# A nanobody against subunit R of a type I restriction-modification system

The starting design was a 113-residue nanobody (VHH) directed at subunit R of a type I restriction-modification system from Gracilibacillus boraciitolerans. The target sequence may represent a single domain. All structures and binding effects described here were computed by prediction, not measured in a laboratory.

Target sequence: MAALGKFRLFAETMTKYILAFEEVDEPYGMSQVDRLRLLYQEQVLSRSINELFQMIRMSGNKATHEALYGTVEEAKIIHRTAYQLATWYMEVYGDWNFEVPPPIKTQKILN

Starting nanobody: QVQLQESGGGLVQAGGSLRLSCAASGNDYGPNRMGWYRQAPGKEREFVAAIYIRGRSNYADSVKGRFTISRDNAKNTVYLQMNSLKPEDTAVYYCASNRPDYWGQGTQVTVSS

Structure prediction before any mutation:
Amino acid sequence: MAALGKFRLFAETMTKYILAFEEVDEPYGMSQVDRLRLLYQEQVLSRSINELFQMIRMSGNKATHEALYGTVEEAKIIHRTAYQLATWYMEVYGDWNFEVPPPIKTQKILN
Amino acid sequence: QVQLQESGGGLVQAGGSLRLSCAASGNDYGPNRMGWYRQAPGKEREFVAAIYIRGRSNYADSVKGRFTISRDNAKNTVYLQMNSLKPEDTAVYYCASNRPDYWGQGTQVTVSS
Repeated sequence: MAALGKFRLFAETMTKYILAFEEVDEPYGMSQVDRLRLLYQEQVLSRSINELFQMIRMSGNKATHEALYGTVEEAKIIHRTAYQLATWYMEVYGDWNFEVPPPIKTQKILN
Repeated sequence: QVQLQESGGGLVQAGGSLRLSCAASGNDYGPNRMGWYRQAPGKEREFVAAIYIRGRSNYADSVKGRFTISRDNAKNTVYLQMNSLKPEDTAVYYCASNRPDYWGQGTQVTVSS
């Protein structure tokens, strides 16, 4: 329960930083649902990234048949979702000048 | 999976201009940040320019004022307008997107004296 609140705060903080970085005007009293709607309408978020943010925003609202397992399993899913968002954020907004791009992708072919 | 295709390279005289294009196609992750790196023979690959989905851009000091990056979001295409080209700009230019492990095959730009 406390962990879900931290993931929601993390996601809200991230969307506020994205709005500021992309210079999208934030109306007074904006909620997370409003921030996500605006970011999606302005094409800052793809459909898939918006869905990850929506999963975190709505966390804790779903009932499950296995309350204890559903709570633990929900926390695992939201943790992975938050990790995916953090990875995406660093890929988009991370410092390109500091990162040395990897070489052209090469895959080993295993027969 | 983002696929990137560069075009527009070639041979040009010093002081001339070229326009590079990079078309992105792909999956659920749109290319929020697109940009260009370049690599001259015997040198490390270096950052040239980047542009974000709403038009915010940045440039390496060596190209500021001469190069302009732009994008057409309807086409998922980024352009690099290169003016006042110098022999030092000779390199293979690579397009890159959000995912740093994905970039194109590169396009050769050669600037002759």

Numbering is sequential along each chain and follows no antibody scheme. In the starting model, CDR1 and CDR2 lay against target Phe21, Val44, Val92 and Tyr93, with several hydrogen bonds to the target backbone. CDR3 reached target Glu91, Val92 and Lys105, while framework aromatics covered target Trp96 and Pro101. Each step mutated the parent, meaning the best design up to that point.

## Step 1: Asp28Phe/Arg33His

With Asp28Phe/Arg33His in CDR1, predicted binding was much weaker, and no reliable pose emerged. Asp28 had made no steady contact, whereas Arg33 had hydrogen-bonded to the backbone of target Glu91, Val92 and Gly94. Histidine is shorter and the new phenylalanine may have disturbed the loop, but their effects could not be separated.

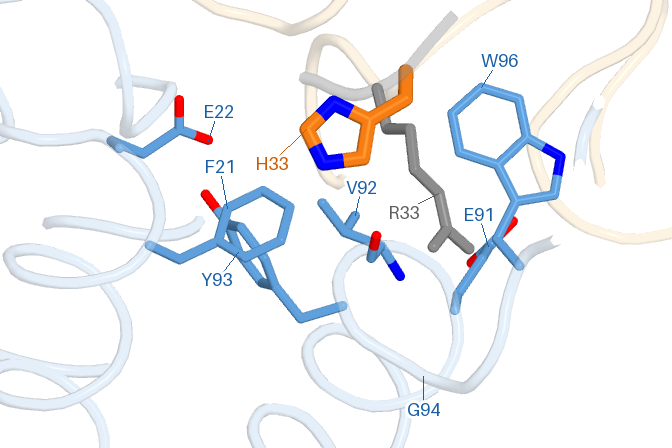
Arg33His near target Glu91, Val92, Gly94 and Trp96, with the old side chain gray, the new one orange and target residues blue. Here and below, any dashes link polar atoms that lie close in one sampled model; the text counts only contacts that most of the models share.

## Step 2: Asn32Phe/Tyr52Met

The Asn32Phe/Tyr52Met variant was predicted to bind far worse and could not be placed with confidence. Asn32 in CDR1 had hydrogen-bonded to the backbone of target Val44, which a phenylalanine side chain cannot do. Tyr52 in CDR2 had rested against target Phe21, Val92 and Tyr93, a patch that may suit a ring better than flexible methionine. Either change could have been responsible.

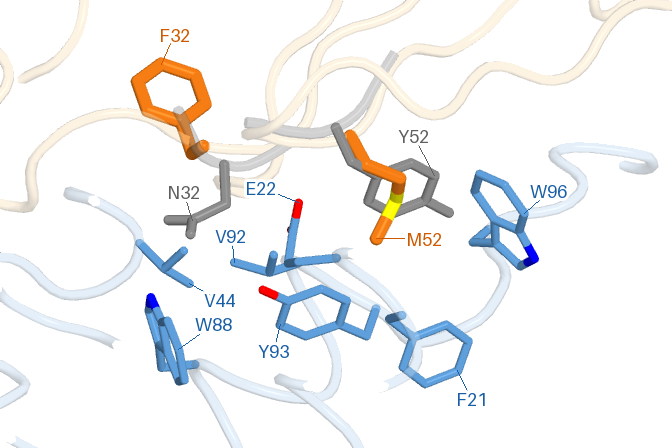
Asn32Phe and Tyr52Met with target Phe21, Val44, Val92 and Tyr93.

## Step 3: Arg33Val

Arg33Val left predicted affinity about level. The pose shifted, and valine kept the contact with target Val92 while losing arginine's hydrogen bonds and its contact with target Trp96. Those bonds were apparently dispensable in this arrangement. The parent was retained.

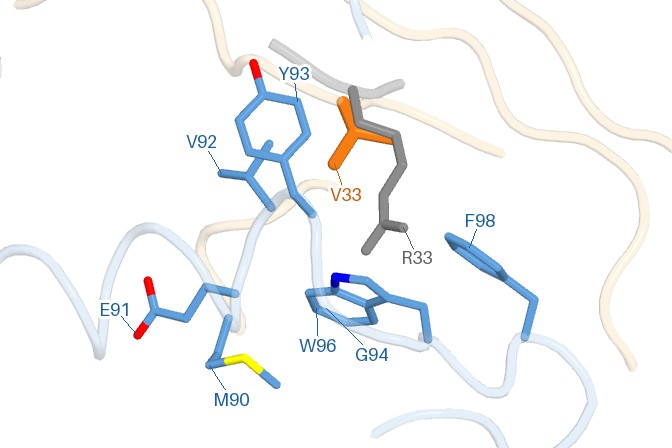
Arg33Val beside target Glu91, Val92, Gly94 and Trp96.

## Step 4: Pro100Arg

Predicted binding was essentially unchanged by Pro100Arg in CDR3. Like proline, arginine lay against target Glu91, and it formed no salt bridge despite the opposite charges. Elsewhere, binder Arg54 lost its packing against target Glu22. The mutation was not kept.

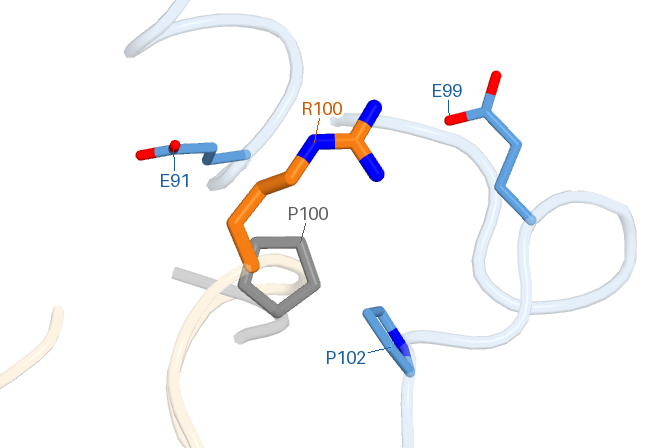
Pro100Arg near target Glu91, Glu99 and Pro102.

## Step 5: Arg54Tyr/Asn98Lys

Predicted affinity fell sharply with Arg54Tyr/Asn98Lys, and the complex had no dependable pose. Arg54 in CDR2 had made a salt bridge with target Glu42, hydrogen-bonded to the backbone of target Glu22 and lain along target Val24 and Val44. Tyrosine lacks the charge that suits this acidic spot. However, replacing Asn98 in CDR3 also put a charge beside hydrophobic target Val92, so either could have mattered.

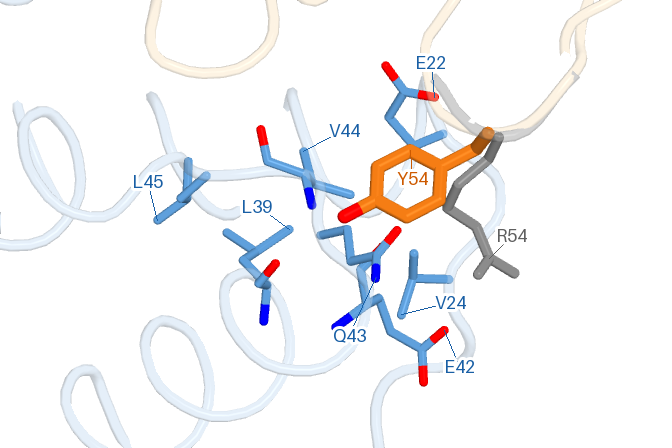
Arg54Tyr laid onto the parent's pose, near target Glu22, Val24, Glu42 and Val44.

## Step 6: Ser97Thr

Ser97Thr in CDR3 was expected to give a stronger binder. Both serine and threonine only grazed target Trp96, so the contacts did not explain the gain. The branched side chain may have steadied the base of the loop. This variant became the parent.

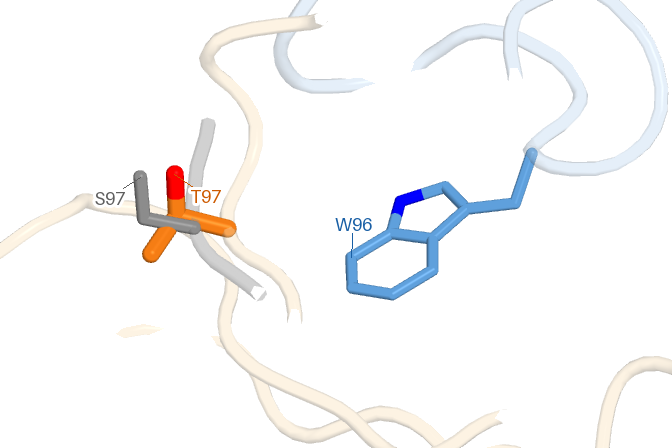
Ser97Thr next to target Trp96.

## Step 7: Tyr29Phe/Asn32Asp

Tyr29Phe/Asn32Asp in CDR1 made predicted binding much weaker. Tyr29 had had no steady contact, but in the shifted pose Phe29 met target Ser48 and Ile49, and its backbone hydrogen-bonded to target Ser46. Asp32 lost the bond to target Val44 and only brushed target Val92, while binder Asn98 moved from target Val92 to Glu91. Aspartate lacks asparagine's donor group, which plausibly accounted for the missing bond.

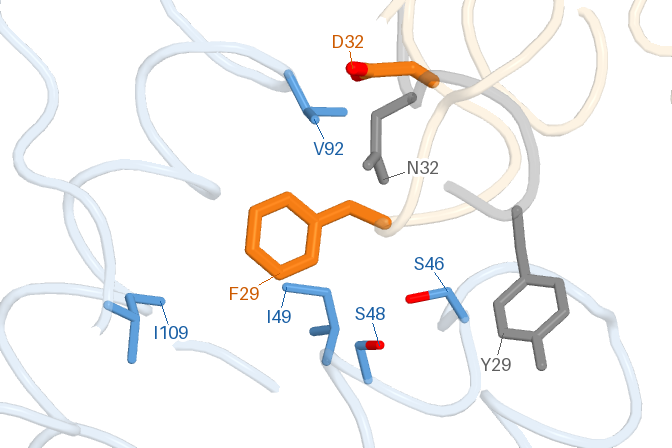
Tyr29Phe and Asn32Asp near target Ser46, Ser48, Ile49 and Val92, with the parent laid onto the new pose.

## Step 8: Tyr29Phe

Tyr29Phe alone was predicted to bind worse than the parent. Phe29 gained a contact with target Ile49, but binder Tyr52 lost its contact with target Val92, possibly a poor exchange. The loss was smaller than in step 7, suggesting that Asn32Asp had added a penalty there.

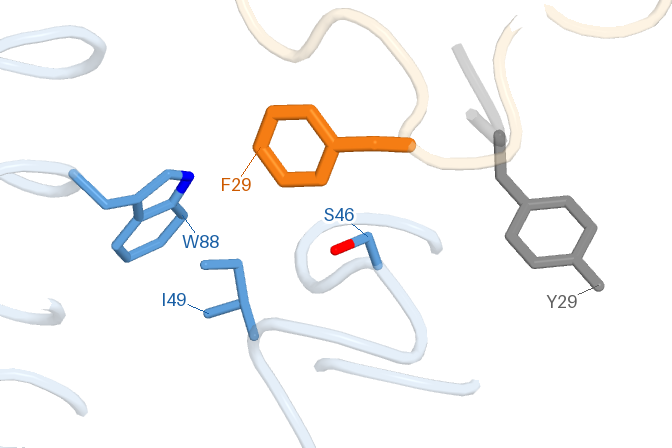
Tyr29Phe near target Ser46, Ile49 and Trp88, with the parent laid onto the new pose.

## Step 9: Pro100Leu/Tyr102Phe

Pro100Leu/Tyr102Phe in CDR3 made little difference to predicted affinity. The pose moved, and leucine only skimmed target Glu91, Pro102 and Pro103, where proline had sat against that glutamate. Binder position 102 had no steady contact in either this parent or the variant. The added hydrophobicity seemed to find little to bury against, and the parent stayed.

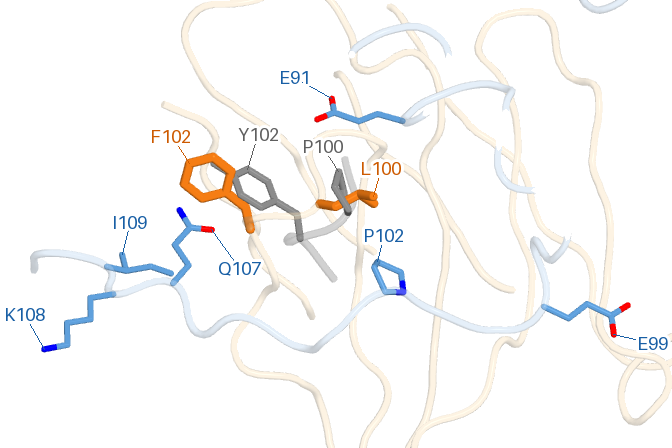
Pro100Leu and Tyr102Phe near target Glu91, Pro102 and Gln107.

## Step 10: Pro100Arg

On the Thr97 parent, Pro100Arg again left predicted binding about the same. This time arginine traded the contact with target Glu91 for one with target Pro101, still without a salt bridge. The position appeared tolerant, and proline was retained.

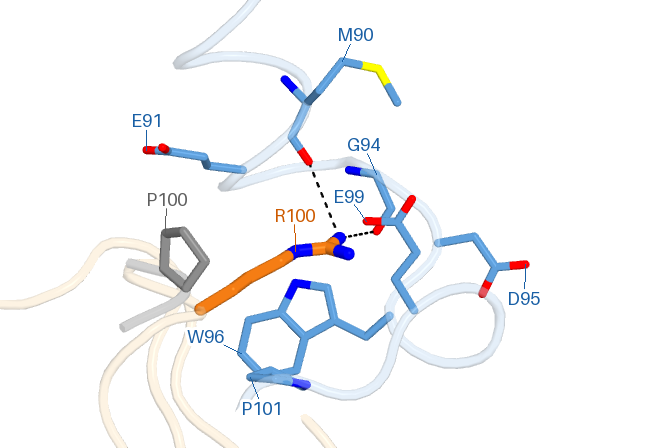
Pro100Arg near target Glu91, Glu99 and Pro101.

## Step 11: Tyr52Phe

The Tyr52Phe variant was predicted to bind about as well as the parent. Although the pose shifted, the ring stayed against target Phe21, Val92 and Tyr93, so the hydroxyl seemed unnecessary on this hydrophobic patch. The parent did not change.

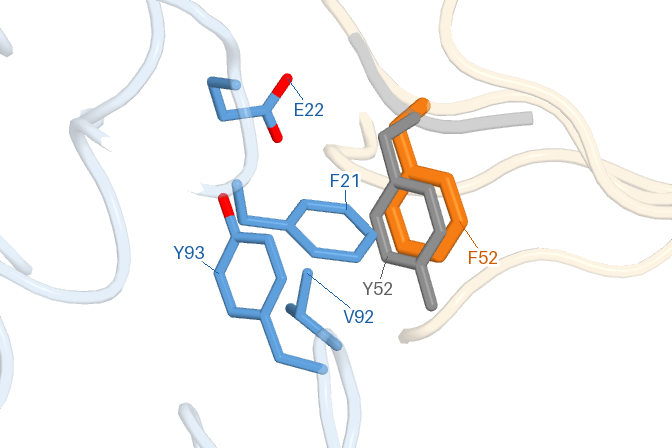
Tyr52Phe against target Phe21, Val92 and Tyr93.

## Step 12: Arg33Gly/Tyr102Val

Arg33Gly/Tyr102Val was expected to be a far weaker binder. Glycine gave up the hydrogen bonds to target Glu91, Val92 and Gly94, keeping only faint contact with target Val92 and Trp96. The pose shifted, bringing binder Asn98 against target Trp96, and binder position 102 remained without a steady partner. Since valine had been tolerated at binder position 33, lost bulk or extra loop flexibility may have mattered more than the bonds, though Tyr102Val could have contributed.

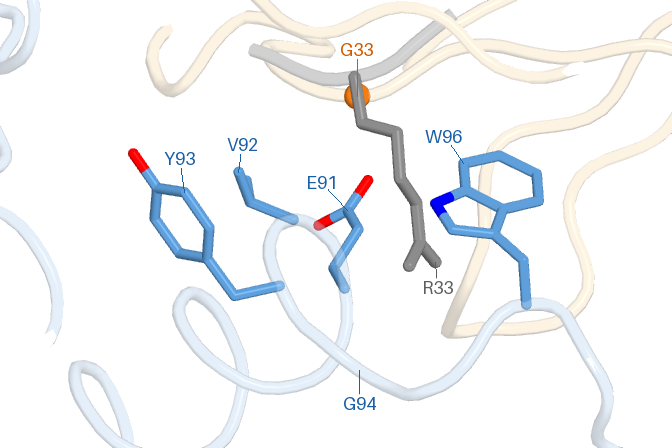
Arg33Gly near target Glu91, Val92, Gly94 and Trp96.

## Step 13: Gly30Trp/Tyr52Phe

Predicted affinity rose with Gly30Trp/Tyr52Phe. Gly30 in CDR1 had made no steady contact, whereas tryptophan spread over target Gln43, Leu45 and Ser46 and hydrogen-bonded to the backbone of target Gln43. An indole offers both a broad surface and a donor, which suits this stretch of loop. In the shifted pose, Phe52 kept its earlier partners and added target Phe98.

Tyr52Phe alone had been neutral, so Trp30 probably drove the gain, although the two may have cooperated. Both were carried forward with Thr97.

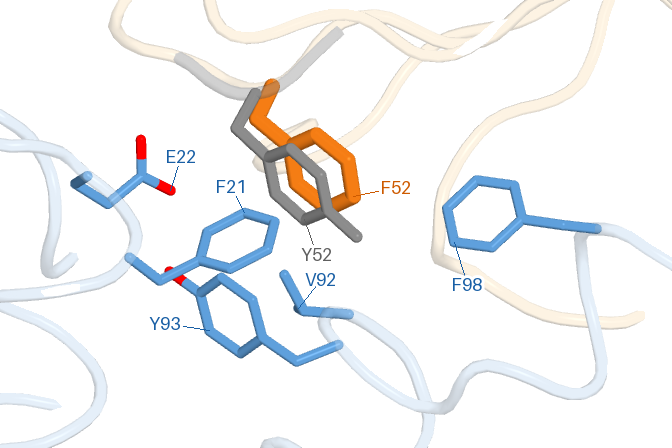
Tyr52Phe among target Phe21, Val92, Tyr93 and Phe98.

## Step 14: Ile53Leu

Ile53Leu in CDR2 lowered predicted affinity greatly. Leucine kept isoleucine's contact with target Val44 and also reached target Gln43, but the pose moved and neighboring binder Arg54 lost its packing against that valine. Isoleucine's branching close to the backbone may have helped hold the loop in place.

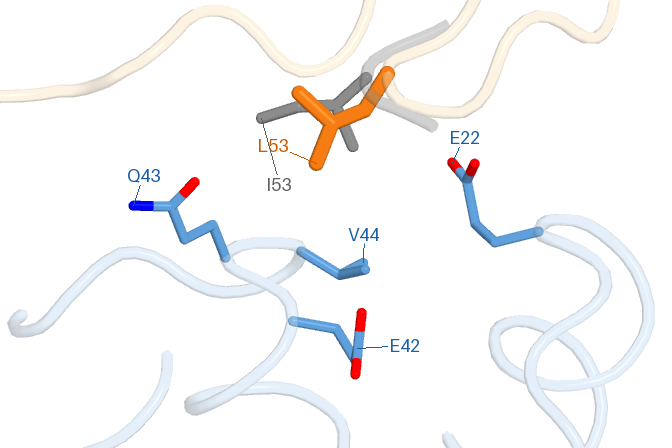
Ile53Leu beside target Gln43 and Val44.

## Step 15: Arg54Tyr/Asp101Asn

With Arg54Tyr/Asp101Asn, the design was predicted to bind far worse, and its placement was unreliable. The mutations removed the Arg54 salt bridge to target Glu42 and the charge of Asp101 in CDR3, which had lain against target Lys105. Both variants carrying Arg54Tyr lost a well-defined pose, which pointed to that arginine, although it was never mutated alone.

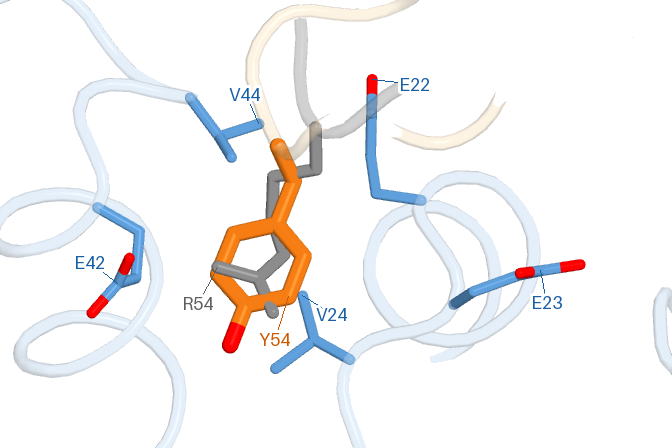
Arg54Tyr near target Glu22, Val24, Glu42 and Val44.

## Step 16: Arg33Met

Predicted binding was weaker with Arg33Met. Arginine had hydrogen-bonded to the backbone of target Glu91 and Val92, while methionine made no steady contact. A new hydrogen bond from binder Asn58 to target Asn97 apparently did not compensate. Valine, on an earlier parent, had at least stayed against target Val92, so losing contact altogether may explain the difference.

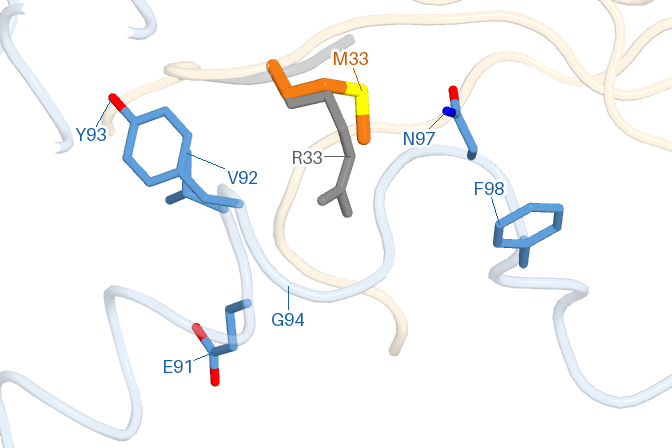
Arg33Met near target Glu91, Val92 and Asn97.

## The final design: Gly30Trp/Tyr52Phe/Ser97Thr

The best design came from step 13. It was expected to be a much stronger binder than the starting nanobody, with moderate confidence in the modelled interface.

Final nanobody: QVQLQESGGGLVQAGGSLRLSCAASGNDYWPNRMGWYRQAPGKEREFVAAIFIRGRSNYADSVKGRFTISRDNAKNTVYLQMNSLKPEDTAVYYCATNRPDYWGQGTQVTVSS

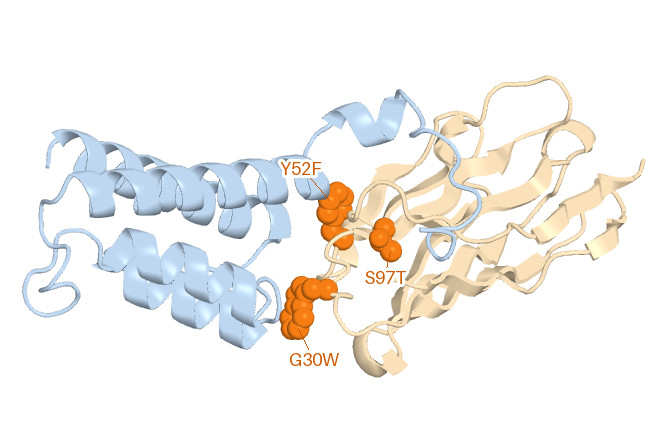
The whole final complex, with the target pale blue, the binder pale orange and the side chains that differ from the start as orange spheres.

## What the target wants from a binder

The predictions favored an interface carried mainly by CDR1 and CDR2. They favored an aromatic ring at binder position 52 against target Phe21, Val92, Tyr93 and Phe98, and tryptophan at position 30 along target Gln43 to Ser46. Around target Val44, they supported keeping the binder's Asn32 as a backbone hydrogen-bond partner, Ile53 for its shape and Arg54 for its charge opposite target Glu42. Binder position 33 seemed to need a side chain that stayed in touch with target Val92. Threonine was preferred to serine at binder position 97, for reasons the contacts did not show.

The single mutations to avoid were Ile53Leu, Tyr29Phe and Arg33Met. Replacing Asn32 or Arg54 also looked unfavorable, though only in double mutants, and changes at binder Pro100 brought no predicted benefit. A new contact was not enough when established contacts near target Val44 or Val92 were lost with it.